The site on the DUF952 domain-containing protein from Haloarchaeobius posed a mixed chemical problem: a binder had to accommodate histidines, acidic side chains and hydrophobic helical surface, while compensating any polar group that it shielded from water. A script made successive replacements in a 93-residue minibinder, and each mutant was compared with the template, the best design up to that point. No assay was involved: all structures and binding outcomes were computational predictions.

Target sequence: MGLILHIVPESDWDDDADEYRPPSLDEEGFIHCSKPEQVEDVANHPANDFPDDSLLVCIDESKVDADIEYEDGFPHIYGPLNTDAVASVVEFPITDEGEFGLPISVAMVEADVIKNSGT

Starting binder: QKKKKKKKKKKKYEQPPLTKEEQFYRNMRLFFYYQEAFMEQLEEFIEAFRESEGDPEKIEEKMEELMEKLMNILEVMILRFERFLEIFKFLNQ

Computed backbone of the complex, before any changes:
């Protein structure tokens, strides 16, 4: 178990909430997540239109209360996200070329999640 | 030409699945990405050391901070290397 990531517009994230319930939970039954090796492809995919102020919600998979199922290698959370599973929330920066690029701070977050998950 | 029809693709938060070969490449890229993060942390230490002007208290603080960051990044690099090997084994089955 380790780090999984969720892309969310800044306006849709509430730092004070105890749980997070994006529209996909009602519409599809789960929250879309990505592994670090997947998230840039998702963010930059032409079918997706994430705003420039999007955030990366960095989640410790081992602390998520809801069930997690992997589909085509993508982690899906089948229930609301308990926000105490969130290790960090960081900006998802846009490169000089106009594409989302995984920020280096995620390397540090991943390392912390691995240590804290009780390996 | 007909790229003006972007609105019809806003339906899903989905990514077409990557082939195992593409996943292999992405994991290799992440390994080198975290290696670069390691080098950047080391460069930050070198700059902080230079700015400390030999003050032993400042140097000791930066050494502790750097060691923790470097060890954490190294653990992630090892994880990425292990993931890379797992995909390689899968591709050879």

The starting binder met the target through an N-terminal loop and two helices. All replacements refer to the binder.

## Mutant 1: K9M/N27R

Loop residue K9 had no stable partner, while N27 in the first helix rested against target E37. Predicted binding was essentially unchanged, and the template was retained. Neither new side chain made a lasting contact, suggesting that these positions contributed little.

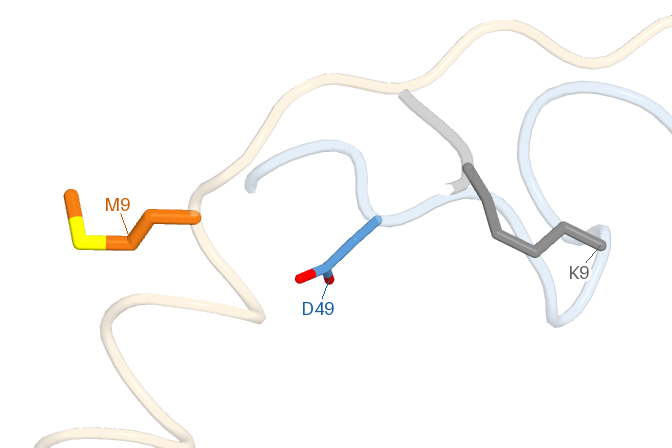
K9M near target D49, with the old binder superimposed on the new pose, the old side chain gray, the new one orange and the target residue blue. In every panel, a dashed line is a polar contact in that particular model; only those that persist from model to model count as bonds in the text.

## Mutant 2: Y13F/K69M

Loop residue Y13 lay among target H6, I7, H32, V42 and F50 and hydrogen-bonded to the I7 backbone; K69 in the second helix grazed target M108. The pair was predicted to be harmless but was not adopted. The mutant could not be placed reliably, leaving the structural effect of losing the tyrosine hydroxyl uncertain.

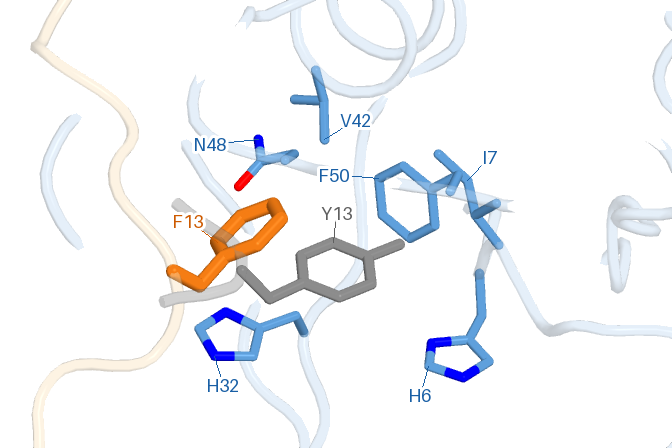
Y13F with target H6, I7, H32, V42 and F50.

## Mutant 3: K10R/Y13F

The same hydroxyl was removed alongside a replacement of loop residue K10, which lacked a steady partner. This mutant was expected to bind about as well as the template and was set aside. R10 hydrogen-bonded to target N48, while F13 lost target H6 and I7 but lay against H32, V42, N48 and F50. The ring may have sufficed, or R10 may have offset the loss.

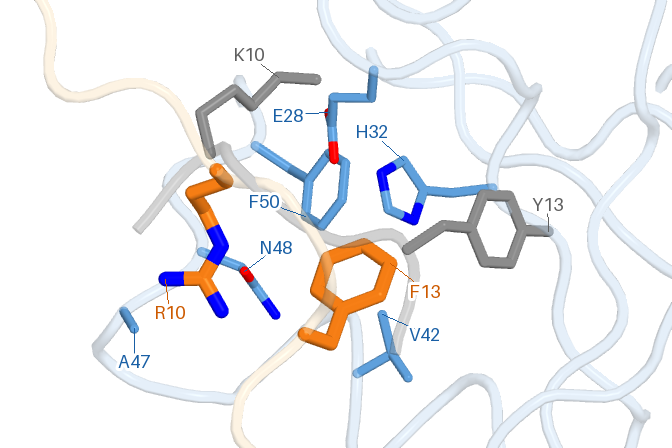
K10R/Y13F with target H32, V42, N48 and F50, the old binder overlaid on the new pose.

## Mutant 4: E75M/L79Y

In the second helix, E75 made no persistent contact and L79 touched target I114. The result was a comparable predicted binder, so the template stood. M75 reached target K115, and Y79 still met I114, apparently gaining nothing from its ring.

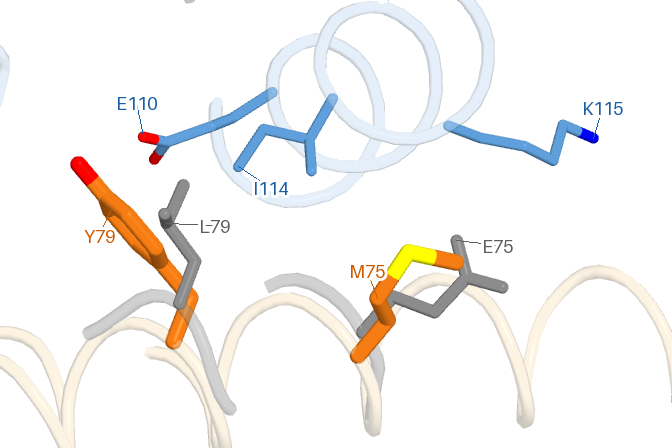
E75M/L79Y with target E110, I114 and K115.

## Mutant 5: K12N/I73M

Loop residue K12 brushed target N48, and I73 in the second helix leaned on target M108. These replacements were predicted to be neutral and were not kept. Both new residues had the same partners as before, which probably explained the lack of change.

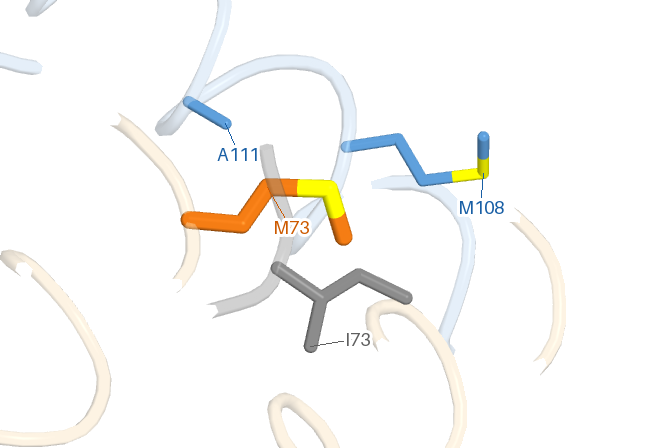
I73M with target M108 and A111.

## Mutant 6: E14Y/R26A

Loop residue E14 hydrogen-bonded through its backbone to target N48, and R26 in the first helix formed a salt bridge with target D41. The mutant was predicted to bind better and became the template. Y14 preserved the backbone bond and added contacts with target H45 and A47. A26 settled against target E37, while binder R29 took over the bridge to D41 and binder R83 lost its bridge to E37. The new aromatic packing was a plausible cause, although neither replacement was tested alone.

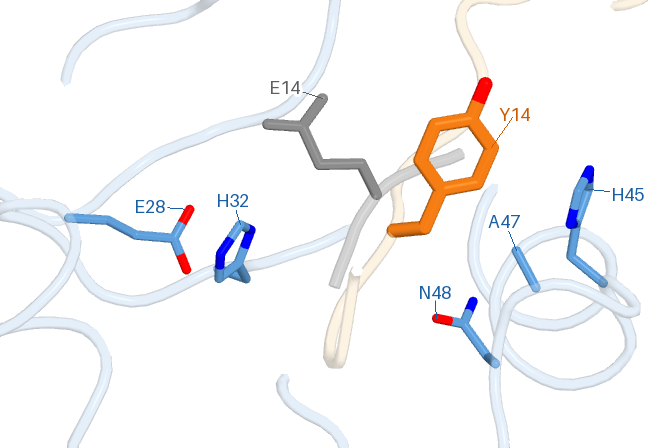
E14Y with target H45, A47 and N48.

## Mutant 7: Y13M/R29W

Y13 still sat among target H6, I7, H32, V42 and F50, and R29 in the first helix paired with target D41. A poorer predicted binder resulted and was discarded. Its placement was too uncertain to interpret. Since phenylalanine had been tolerated at position 13, losing the ring may have mattered, but so might losing the charge at 29.

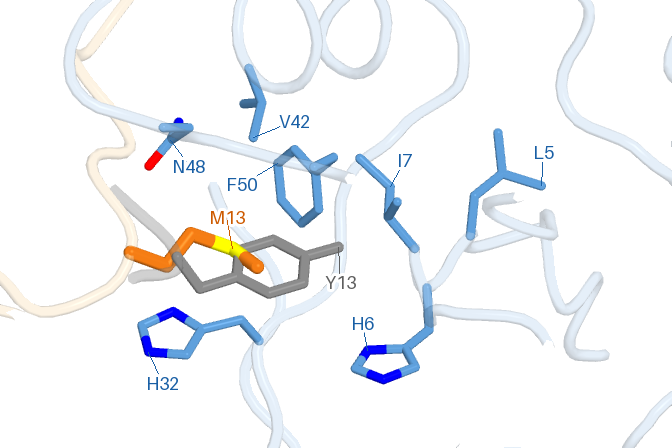
Y13M with target H6, I7, H32, V42 and F50.

## Mutant 8: K12Q/N27G

K12 lightly touched target N48 and F50, while N27 lay against target E37. Together the replacements were predicted to be helpful, and both were carried forward. Q12 only skimmed target A47, N48 and F50, and G27 had no stable partner. Elsewhere, binder Y34 and V76 gained packing against target E110 and I114, respectively. The local contacts did not explain the improvement.

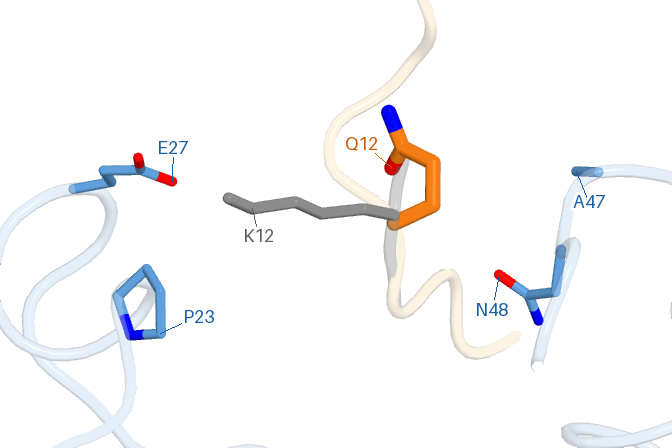
K12Q with target P23, E27, A47 and N48.

## Mutant 9: Q12V/Q15R

Q12 was peripheral, whereas loop residue Q15 hydrogen-bonded to target H32, H76 and the C33 backbone, and also contacted V42 and F74. The mutant was expected to be a far weaker binder and was rejected. No dependable binding geometry emerged. Arginine's length and positive charge may have been ill suited to this histidine-lined pocket, though V12 could have contributed.

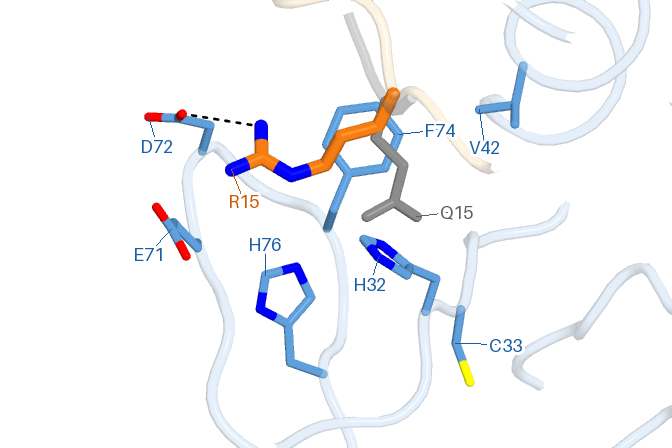
Q15R with target H32, C33, V42, F74 and H76.

## Mutant 10: Q15L/Q41E

Here the hydrogen-bonding Q15 was replaced along with Q41, a first-helix residue touching target M108. Binding was predicted to be far worse, and the template remained. Again the complex could not be modelled with confidence. Leucine cannot reproduce the amide's hydrogen bonds, a likely cost, but a new charge beside the target methionine may also have been unfavorable.

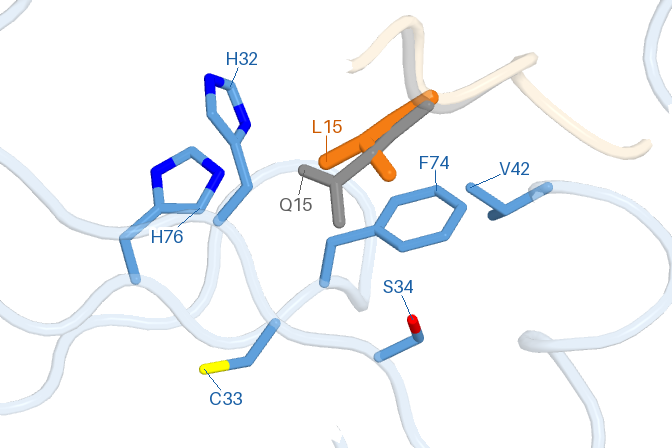
Q15L with target H32, C33, S34, F74 and H76.

## Mutant 11: Q15I/E40W

Q15 linked target H32 and H76, and binder E40 in the first helix rested on target I104. This combination was predicted to be harmful and was dropped. I15 retained only target F74, and binder P17 lost target D72. W40 covered target I104 and M108, but that extra packing seemingly could not repay the lost hydrogen bonds.

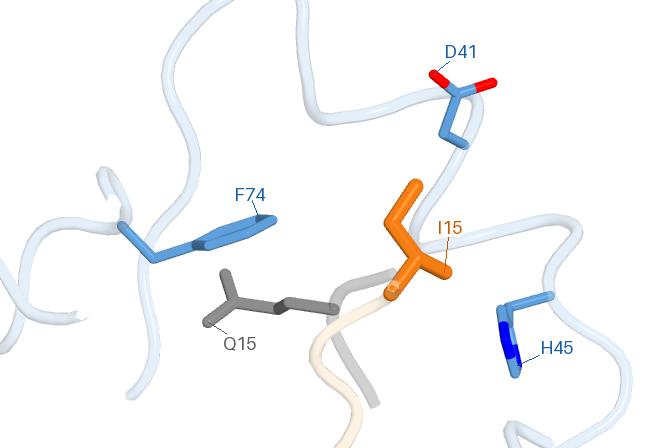
Q15I with target D41, H45 and F74, the old binder superimposed on the new pose.

## Mutant 12: R29L/R80L

Both arginines formed salt bridges, R29 with target D41 and R80, in the second helix, with target E37 and E110. The mutant was predicted to bind worse and was not retained. L29 found no steady partner, and L80 scarcely reached E37. This acidic surface probably favored positive charge, although the two losses could not be separated.

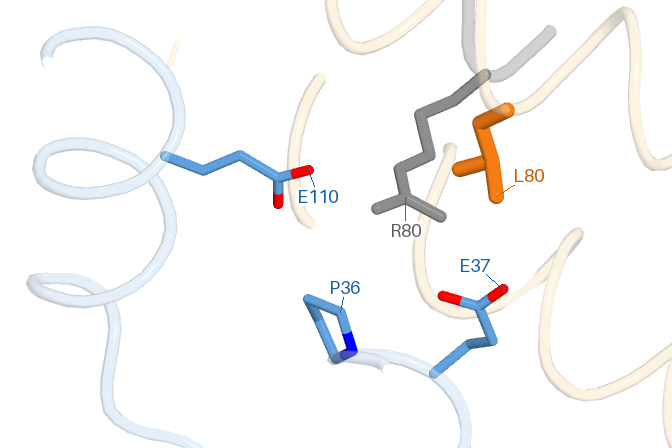
R80L with target P36, E37 and E110.

## Mutant 13: Q15E/E68F

Q15 held its polar network, while E68 in the second helix formed a salt bridge with target K115. Expected binding stayed about level, leaving the template in place. F68 made no lasting contact. E15 lost the bond to the target C33 backbone but kept those to H32 and H76, suggesting that a hydrogen-bond acceptor of glutamine's size suited the pocket.

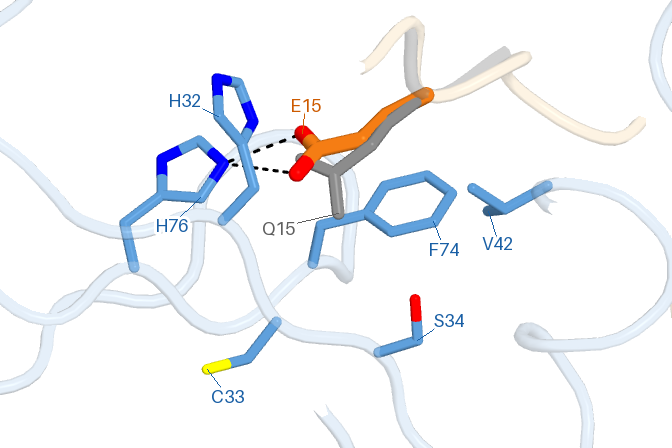
Q15E with target H32, C33, F74 and H76.

## Mutant 14: K69I/N72P

In the second helix, K69 now lay against target M108, and N72 made glancing contact with target A111, D112 and K115. The mutant was a better predicted binder and took over as template. I69 and P72 both contacted M108, plausibly giving it a more nonpolar environment. Farther away, binder L18 gained contacts with target Q38 and F74 and a backbone hydrogen bond to D72, while binder Y33 lost some contacts. Proline often disturbs helices, so a shift in overall fit may also have played a part.

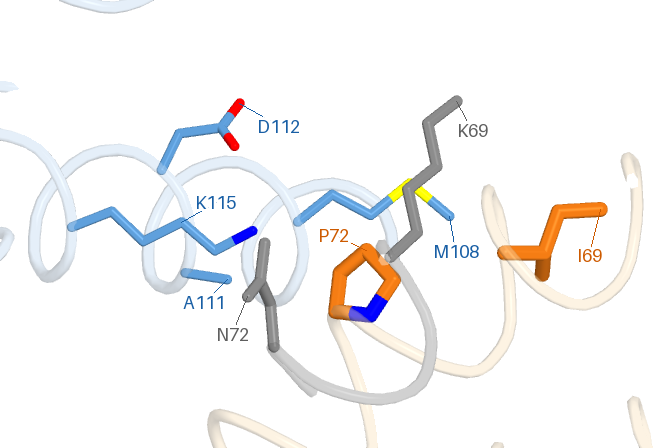
K69I/N72P with target M108, A111, D112 and K115.

## Mutant 15: K7A/Q15V

Loop residue K7 had no consistent partner, and Q15 still bonded to target H32, C33 and H76. This mutant was expected to be a weaker binder and was discarded. V15 touched target H32 and F74 without hydrogen bonding, and binder L18 lost target Q38 and D72. Because A7 remained unengaged, the missing amide was the likelier cause.

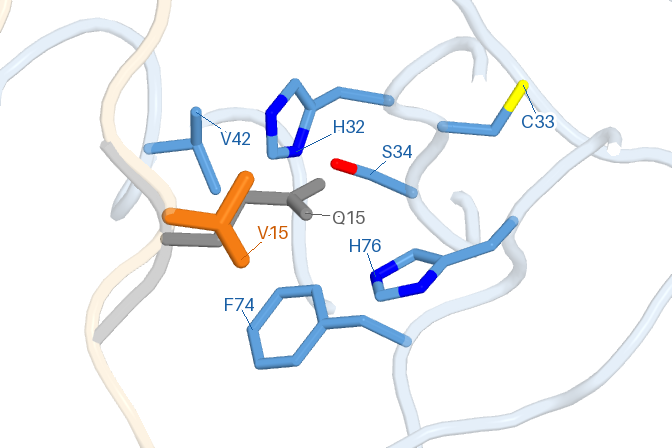
Q15V with target H32, C33, F74 and H76.

## Mutant 16: I73L/V76M

On the second helix, I73 now only grazed target I104 and A107, whereas V76 contacted target E110 and A111. The pair was predicted to be helpful and was kept. L73 remained marginal, but M76 spanned target A107, E110, A111 and I114. The longer, flexible methionine may have fitted the target helix well enough to outweigh losses elsewhere, including binder Y34's hydrogen bond to E110, although its effect was not isolated.

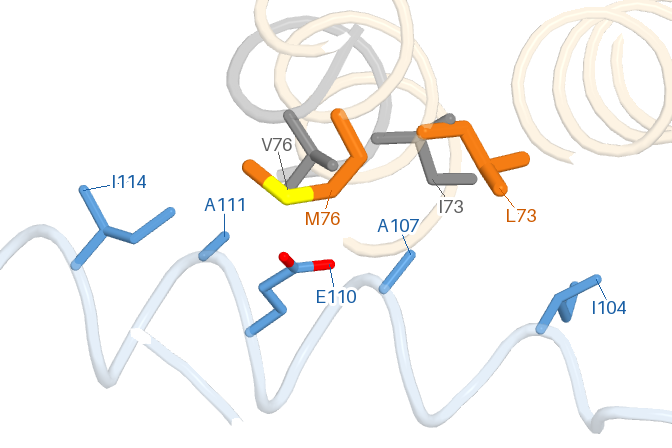
I73L/V76M with target I104, A107, E110, A111 and I114.

## Requirements of the site

Mutant 16 was the best design overall. It carried K12Q/E14Y/R26A/N27G/K69I/N72P/I73L/V76M and was predicted to bind far better than the starting binder, with a confidently modelled interface.

Final binder: QKKKKKKKKKKQYYQPPLTKEEQFYAGMRLFFYYQEAFMEQLEEFIEAFRESEGDPEKIEEKMEELMEILMPLLEMMILRFERFLEIFKFLNQ

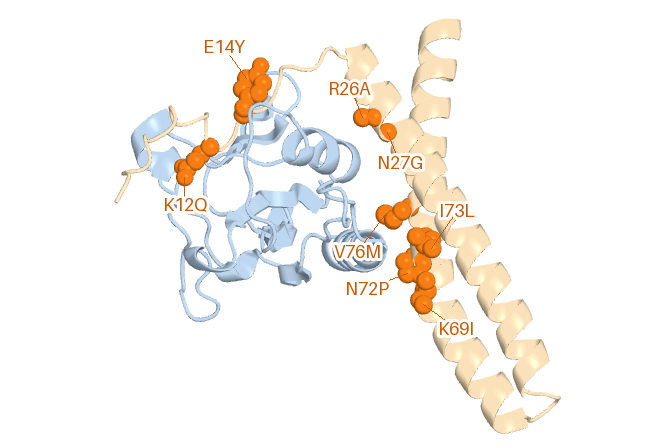
The final complex, with the target pale blue, the binder pale orange and side chains that differ from the start as orange spheres.

In the binder's loop, the predictions favored aromatic residues at 13 and 14, facing target F50 and H45 respectively, followed by glutamine at 15, with glutamate tolerated. In the final model, Q15 hydrogen-bonded to target S34, H76 and the C33 backbone, while binder residues 16 to 18 extended the contact surface. On the binder's helices, the predictions favored arginines at 29 and 80, opposite target D41, E37 and E110, and nonpolar side chains at 69, 72 and 76, along the target helix from A107 to I114.

Because replacements came in pairs, these preferences remained inferences. Within that limit, the predictions argued against arginine or aliphatic residues at 15, against removing the ring at 13 together with the charge at 29, and against exchanging both salt-bridging arginines at 29 and 80 for leucine.